Q: The target is a transglutaminase N-terminal domain-containing protein from an unclassified Bradyrhizobium, possibly just one domain of it.

Target sequence: MIYDIRHVTTYEYENPVSFARCTLRLEPRSGGGQELISHHVEIRPRPAERNVRRDFFGALTESVVIEAAHRNLQIDSRSRVS

Starting nanobody, numbered sequentially along the chain: QVQLVESGGGLVQAGDSLRLACAASGITFSSYNMGWFRQAPGKEREYIARIDSAIEIEYYADSVKGRYTISRDNAKNTAYLQMNSLKPEDTANYYCAAGRDPKSPYSEKGYDYWGQGTQVTVSS

This is the structural model for those sequences.
């Protein structure tokens, strides 16, 4: 059976934010009878920098830098698992 | 009772680095956003940096961006502020703060608990 998982985090600030660095660990683990088919994260506003790395155990970490001034930050994570 | 205790302050020379720590007790640390503020003599307390609890979002004041790094270790109930390339203008009493309001990262009103401060003095 295939599952689609969507997680949306939205921040609304009282004053504009001019810089944010996000460390995201949103990818579902694969194993134990569950297999990751796909994973995608959309970030608004558009990041100035985005770097992805995996640790020794295969866990995904995304480092994202946002330099555009914004009052809203949205992190929209979508995964498909079986 | 909640207690935030800063440590790691001291006297250093311009260009040096320091690492401040903020040990928290009496709260569920992993659910609190942590911030650092500073107050130089004769000035208002100013925002420096913040790290959110749910997603590790790091925020920095323009005056310290690129020189300071905020971090947290939830297993040790401790927040940290790594300060590099220190300048005499960084001389201040540094305060740790904890709060749950995500909407005001820059404002003191977003924080419920405060430490007593640790002094950082940077000589030229």
């Amino acid at each position: 059976m295939i599952y689609d998982i969507r997680h949306v985090t939205t921040y609304e600030y009282e004053n504009p934010v001019s810089f944010a660095r996000c460390t995201l660990r949103l990818e579902p683990r694969s194993g134990g009878g569950q297999e990751l088919i796909s994973h995608h994260v959309e970030i608004r506003p558009r990041p100035a920098e985005r770097n992805v790395r995996r640790d020794f155990f295969g866990a995904l970490t995304e480092s994202v830098v946002i330099e555009a001034a914004h009052r809203n930050l949205q992190i929209d994570s979508r995964s498909r698992v079986s | 009772q909640v207690q935030l205790v800063e440590s790691g302050g001291g006297l250093v020379q311009a260009g040096d680095s320091l690492r401040l720590a903020c040990a928290a007790s009496g709260i569920t640390f992993s659910s609190y956003n942590m911030g650092w503020f500073r107050q130089a003599p004769g000035k208002e307390r100013e925002y420096i940096a913040r790290i959110d609890s749910a997603i590790e979002i790091e925020y920095y004041a323009d005056s310290v961006k690129g020189r300071y790094t905020i971090s947290r270790d939830n297993a040790k109930n401790t927040a940290y502020l790594q300060m590099n390339s220190l300048k005499p203008e960084d001389t201040a009493n540094y305060y740790c703060a904890a709060g749950r309001d995500p909407k005001s990262p820059y404002s003191e009103k977003g924080y419920d608990y405060w430490g007593q401060g640790t002094q950082v003095t940077v000589s030229s």

A: All structures and outcomes here are computed rather than measured, with each effect judged by comparing predicted interfaces.

Q: What does p.Pro105His do in the nanobody's CDR3?

A: It ranks lower than the starting design. Histidine lies against target Tyr13, as proline does, but nearby binder Pro102 loses contact with target Tyr11. Proline's rigid ring may help hold the loop in shape. Pro105 stays.

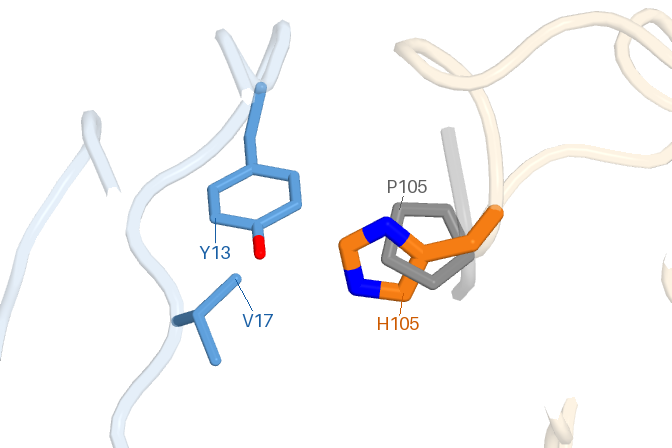
p.Pro105His beside target Tyr13 and Val17, with the old side chain gray, the new one orange and target residues blue. Each close-up shows one of several predicted models, with close polar atoms joined by dashes; the text counts only contacts that most of the models share.

Q: And p.Asp52Val, in CDR2?

A: This is a large predicted loss, so it is dropped. Binder Asp52 only grazes target Tyr11, yet with valine the nanobody has no reliable placement. So faint a contact does not explain the result; perhaps a branched, hydrophobic side chain disturbs the loop.

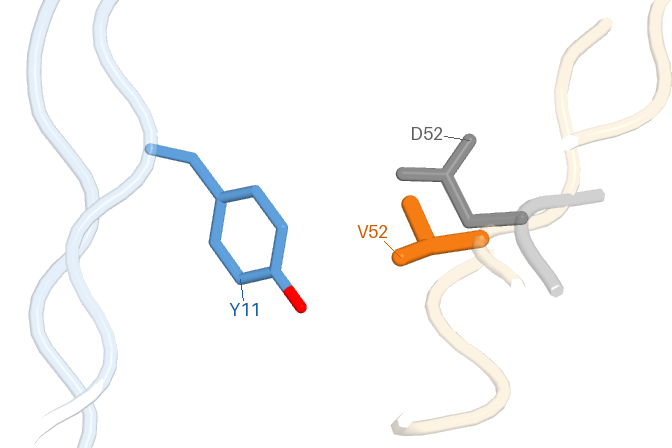
p.Asp52Val with target Tyr11.

Q: How does p.Ile57Lys/p.Ser104Lys fare?

A: It ranks far below the starting design, which stays. Ile57 in CDR2 rests on target Tyr11 and Cys22, while Ser104 in CDR3 hydrogen-bonds to target Glu14. With both lysines, the binding mode becomes uncertain. A charge may suit the first, hydrophobic site poorly, but this variant cannot separate the mutations.

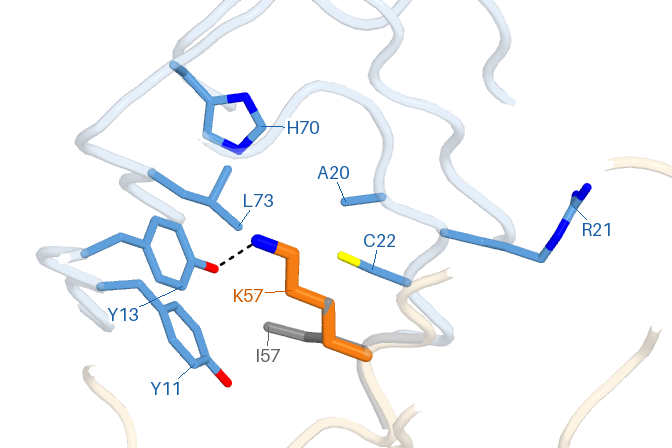
p.Ile57Lys among target residues including Tyr11, Cys22 and Leu73.

Q: What about p.Asp52Gly/p.Tyr59Asn, both in CDR2?

A: The modelled interface improves, making this the best design so far. Gly52 has no persistent target contact. Binder Tyr59 hydrogen-bonds to target Tyr13 and lies against Tyr13 and Val17, whereas Asn59 hydrogen-bonds to the backbone of target Phe19. Smaller residues may let the loop settle more comfortably, though neither mutation can be credited alone. Both carry forward.

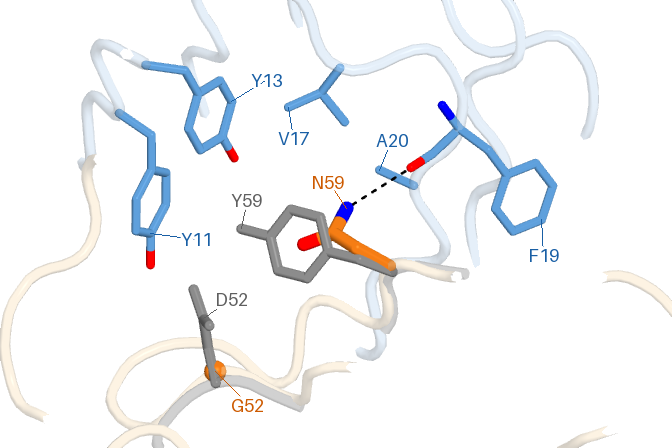
p.Tyr59Asn and p.Asp52Gly with target Tyr11, Tyr13, Val17 and Phe19.

Q: On that background, what happens with p.Glu58Met?

A: It is predicted to destabilize the complex severely and is set aside. Glu58 in CDR2 engages target Arg21 through backbone-to-backbone hydrogen bonding, side-chain packing and a salt bridge. Methionine offers similar reach without the charge, and no dependable arrangement emerges, suggesting that the salt bridge matters.

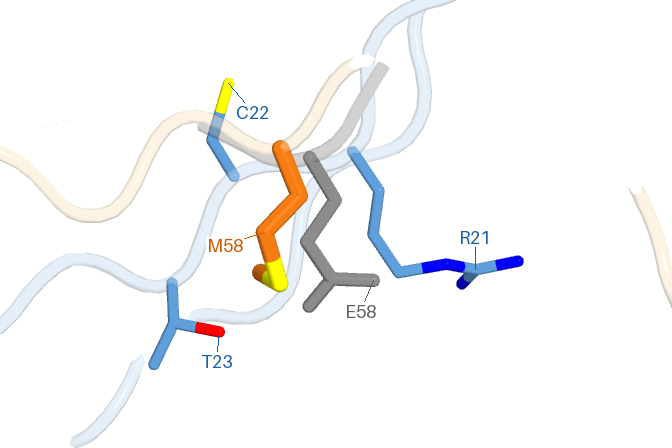
p.Glu58Met with target Arg21, Cys22 and Thr23.

Q: What does p.Ile57Lys do by itself?

A: It ranks much lower than the best design so far. Binder Ile57 now nestles against target Tyr11, Cys22 and Leu73, while the lysine variant cannot be placed with confidence. Here lysine alone is enough for the loss, plausibly because burying a charge in this nonpolar patch is costly. Isoleucine remains.

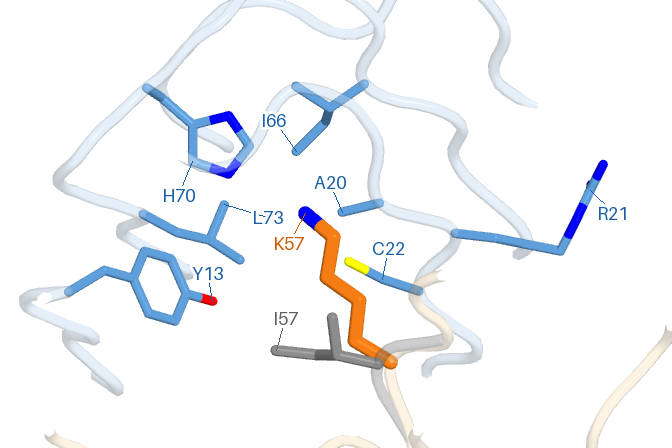
p.Ile57Lys laid onto the earlier design's pose, near target Tyr13, Cys22 and Leu73.

Q: And p.Tyr106Arg, in CDR3?

A: The modelled interface deteriorates sharply, so tyrosine stays. In the best design so far, Tyr106 leans on target Asn15 and hydrogen-bonds to its backbone. Arginine merely brushes target Asn15, Pro16 and Val17. Its flexible, charged side chain seems a poor match for this uncharged stretch.

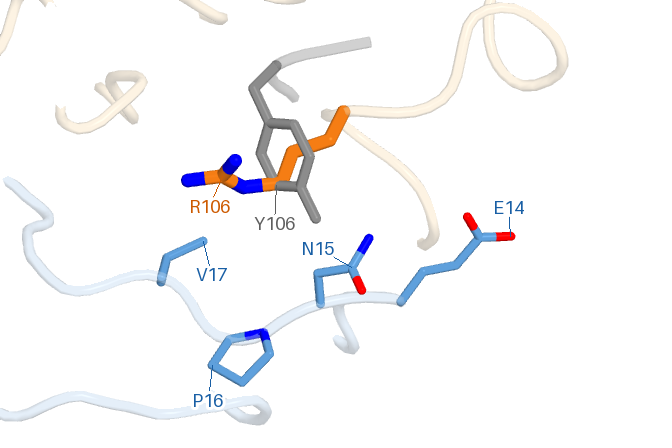
p.Tyr106Arg with target Glu14, Asn15, Pro16 and Val17.

Q: How does p.Glu58Leu/p.Ser104Thr compare?

A: The pair is predicted to be strongly deleterious and is discarded. Binder Glu58 and Ser104 engage target Arg21 and Glu14, respectively, and the variant has no trustworthy docked position. Leucine cannot form the salt bridge, which fits the methionine result, but threonine's share is unknown.

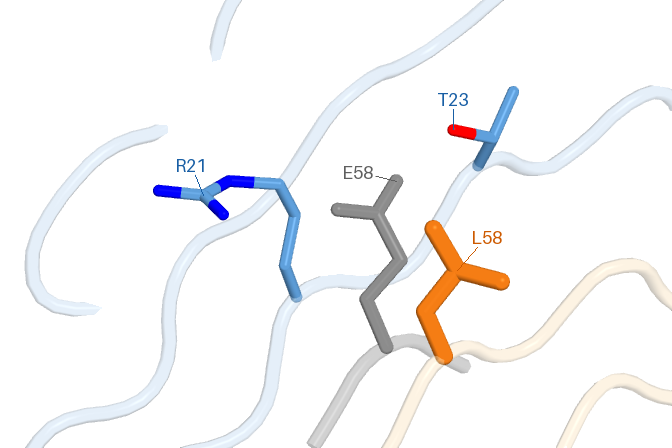
p.Glu58Leu with target Arg21 and Thr23.

Q: What comes of p.Asn33Val/p.Asn59Tyr?

A: A large predicted loss, leaving the best design so far unchanged. Asn33 in CDR1 has no regular target contact, and binder Asn59 hydrogen-bonds to the backbone of target Phe19. The variant's placement is unresolved. Since the starting design accommodates Tyr59, the trouble could be valine or tyrosine's altered surroundings; the contacts do not say which.

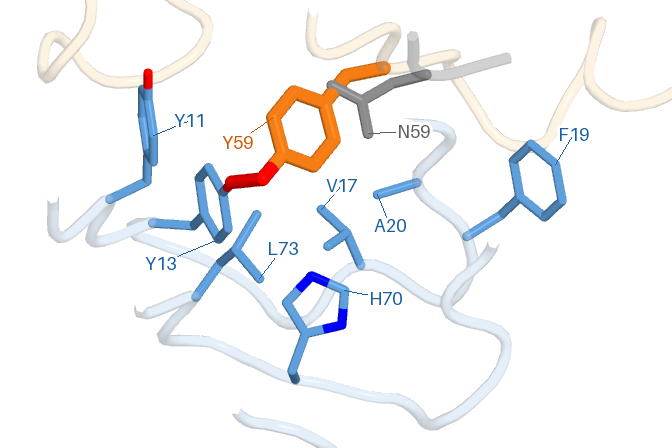
p.Asn59Tyr among target residues including Tyr13, Val17 and Phe19.

Q: What about p.Glu58Asp?

A: It ranks far lower, and glutamate stays. Aspartate keeps the negative charge, yet the prediction no longer settles on a binding mode. Being one carbon shorter, it may fail to lie along target Arg21 and reach its charged tip. Together with the methionine result, this suggests that binder position 58 needs both length and charge.

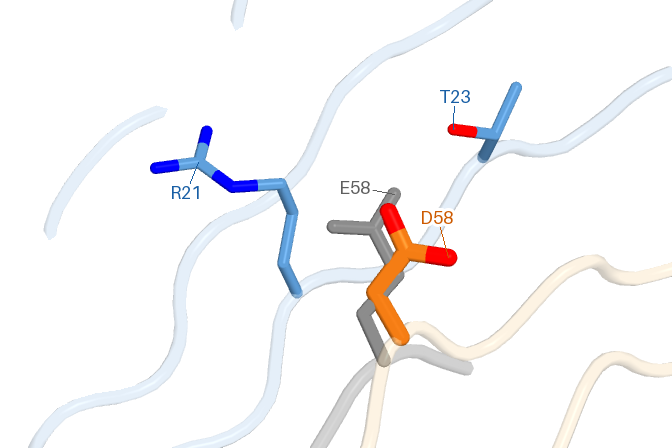
p.Glu58Asp with target Arg21 and Thr23.

Q: How does p.Tyr106Leu turn out?

A: It is a predicted gain, and Leu106 carries forward in the best design so far. The binder gives up tyrosine's packing and backbone hydrogen bond at target Asn15, and leucine sits against target Val17 instead. A compact hydrophobic side chain plausibly suits that valine better than tyrosine or arginine does. Binder Pro102 loses contact with target Tyr11 here too, so that contact appears dispensable.

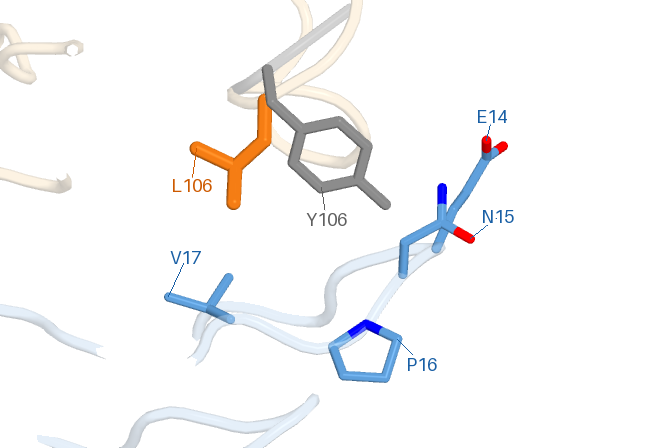
p.Tyr106Leu with target Glu14, Asn15, Pro16 and Val17.

Q: What is the effect of p.Ile57Leu/p.Lys103Arg/p.Leu106Phe/p.Lys109Arg?

A: The modelled interface deteriorates greatly, and none is kept. Binder Leu57 retains isoleucine's partners, target Tyr11, Cys22 and Leu73. In CDR3, Phe106 touches target Tyr13 as well as Val17, and Arg109 preserves lysine's salt bridge to target Glu14. However, Arg103 loses lysine's backbone-to-backbone hydrogen bond with Glu14 and only skims that region.

In CDR2, Ile55 shifts from target Thr9 to Cys22, and Glu56 loses its backbone pairing with target Thr23. The missing backbone bonds may outweigh the added packing, but no single mutation can be blamed.

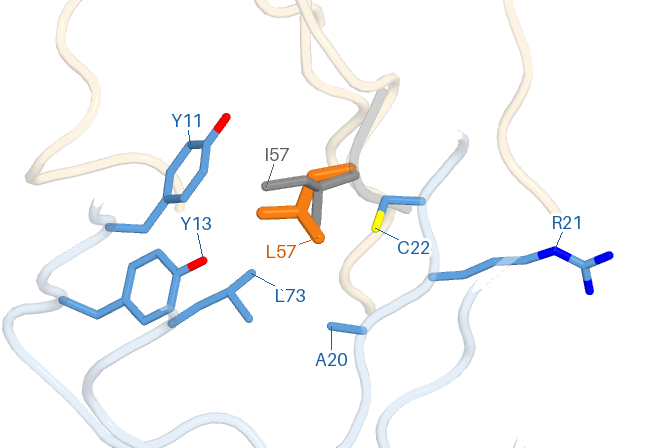
p.Ile57Leu among target residues including Tyr11, Cys22 and Leu73.

Q: And p.Ile55Leu, in CDR2?

A: It is predicted to be highly deleterious, so isoleucine stays. Ile55 contacts target Thr9 and Ile75; leucine keeps Thr9 but exchanges Ile75 for Tyr11. Binder Glu56 also loses its backbone hydrogen bond to target Thr23. Moving the side chain's branch point may nudge the neighboring backbone out of alignment.

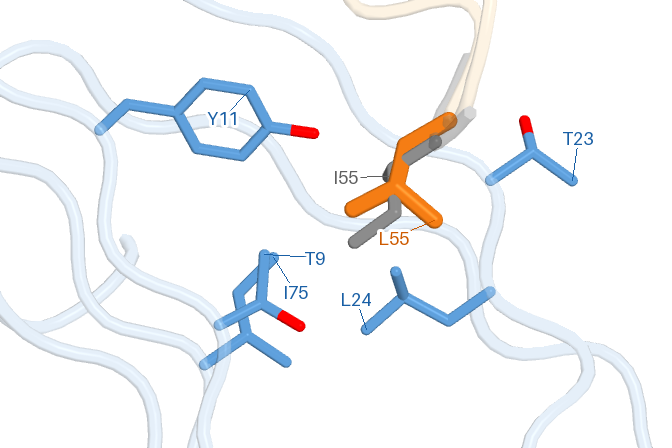
p.Ile55Leu with target Thr9, Tyr11, Thr23 and Ile75.

Q: Where does p.Ile55Leu/p.Ile57Trp/p.Lys103Trp/p.Lys109Arg rank?

A: Far below the best design so far, which stands. The binder's original isoleucines supply hydrophobic packing, and its lysines engage target Glu14, but the variant finds no convincing position on the target. It includes the already unfavorable Leu55, and the bulky tryptophans may add crowding, though their effects are not isolated.

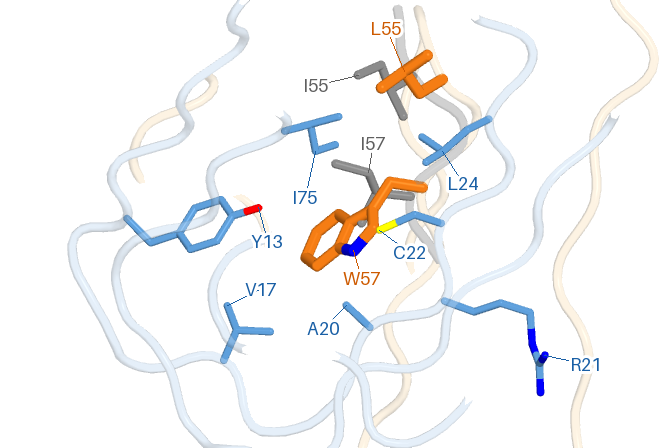
p.Ile57Trp and p.Ile55Leu laid onto the earlier design's pose, near target Tyr13, Cys22, Leu24 and Ile75.

Q: What does p.Ile57Gly/p.Asn59Leu do?

A: It is predicted to destabilize the complex heavily and is dropped, with the docking left uncertain. Glycine removes the binder side chain that covers target Tyr11, Cys22 and Leu73. Leucine lacks the amide with which asparagine could bond to the backbone of target Phe19. Either might contribute.

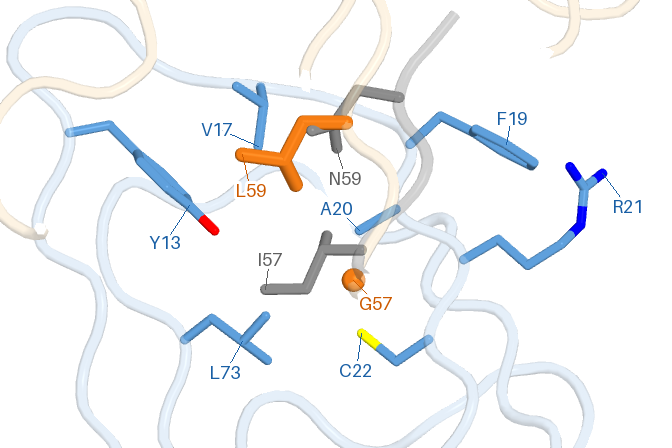
p.Ile57Gly and p.Asn59Leu with target residues including Phe19, Cys22 and Leu73.

Q: How about p.Ile55Val?

A: The predicted loss is large, and binder Ile55 is retained. Valine still meets target Ile75 and picks up Leu24, but lets go of Thr9. With leucine also ranking poorly, hydrophobicity alone looks insufficient: the site seems to favor isoleucine's particular length and branching.

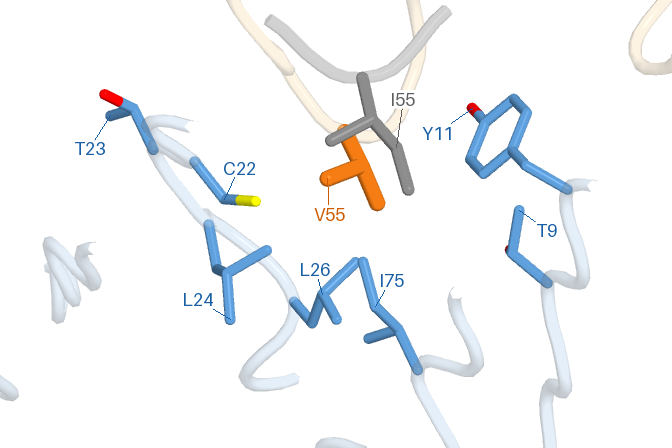
p.Ile55Val with target residues including Thr9, Leu24 and Ile75.

Q: What happens with p.Met34Ile/p.Ser53Pro/p.Asn59Tyr/p.Leu106Phe?

A: This variant ranks much lower and is not carried forward. Met34 in CDR1 and Ser53 in CDR2 make no lasting target contacts, while binder Asn59 and Leu106 meet target Phe19 and Val17, respectively. The new complex is too uncertain to interpret. Proline might distort CDR2, or the aromatic rings might crowd the interface, but the contacts cannot identify a cause.

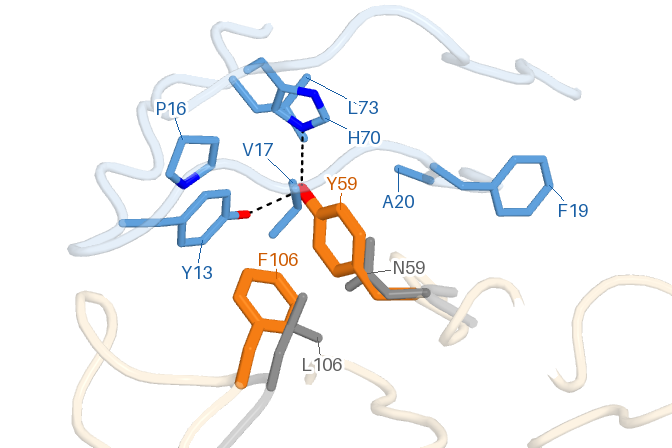
p.Asn59Tyr and p.Leu106Phe with target residues including Tyr13, Val17 and Phe19.

Q: And p.Asn59Met/p.Lys103Met/p.Ser104Asn/p.Leu106Ile?

A: This combination is predicted to be beneficial, and all its mutations are kept. Binder Met59 trades the hydrogen bond to the backbone of target Phe19 for packing against Tyr13 and Val17. Binder Met103 preserves the backbone pairing with target Glu14 and adds side-chain contact, while Asn104 rests against Glu14 in place of serine's hydrogen bond. Binder Ile106 keeps target Val17 and also reaches Asn15. Closer packing around this target loop may explain the gain, though the credit cannot be divided.

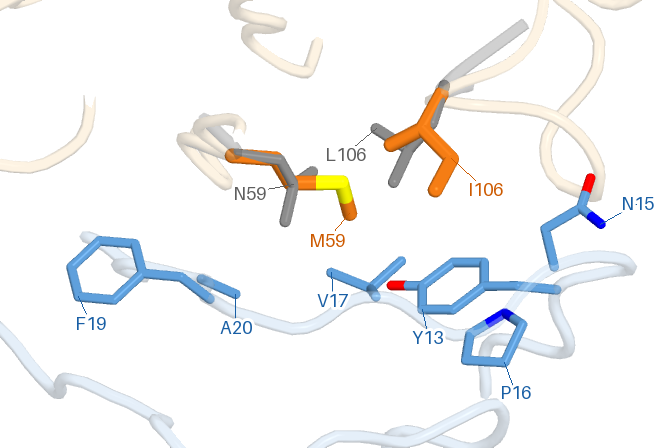
p.Asn59Met and p.Leu106Ile with target residues including Tyr13, Asn15, Val17 and Phe19.

Q: Which design is best overall?

A: That last variant, which ranks far higher than the start and has a confidently predicted interface. Relative to the starting nanobody, it carries p.Asp52Gly/p.Tyr59Met/p.Lys103Met/p.Ser104Asn/p.Tyr106Ile.

Final sequence: QVQLVESGGGLVQAGDSLRLACAASGITFSSYNMGWFRQAPGKEREYIARIGSAIEIEMYADSVKGRYTISRDNAKNTAYLQMNSLKPEDTANYYCAAGRDPMNPISEKGYDYWGQGTQVTVSS

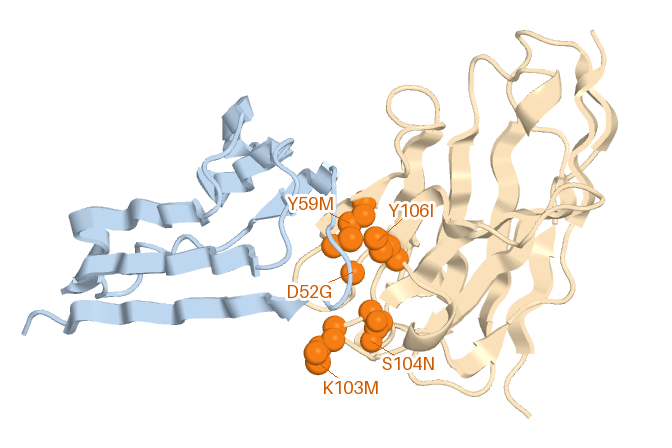
The whole final complex, with the target pale blue, the binder pale orange and side chains that differ from the start as orange spheres.

Q: What does this target want from a binder?

A: The predictions favor a precisely fitted CDR2 running along the target strand from Arg21 to Thr23. Binder Glu56 and Glu58 pair their backbones with target Thr23 and Arg21, and form salt bridges to Arg25 and Arg21, respectively. Isoleucine is favored at binder position 55, against target Thr9, and at 57, against Tyr11 and Cys22.

There is more latitude around the target loop containing Glu14 and Val17. The best design places nonpolar Met59, Pro105 and Ile106 against the surface formed by target Tyr13, Asn15 and Val17. It engages target Glu14 through the backbone of Met103, packing from Met103 and Asn104, and the positive charge of Lys109. Framework Tyr60 and Lys65 lie against target Phe19, and Asp62 hydrogen-bonds to target Ser18, though none of these framework positions is varied.

In the binder, the predictions argue against shortening or neutralizing Glu58, swapping Ile55 for even a close relative, putting a positive charge at 57 or 106, and introducing valine at 52 or histidine at 105. They favor preserving the backbone pairing while refining the nonpolar packing beside it.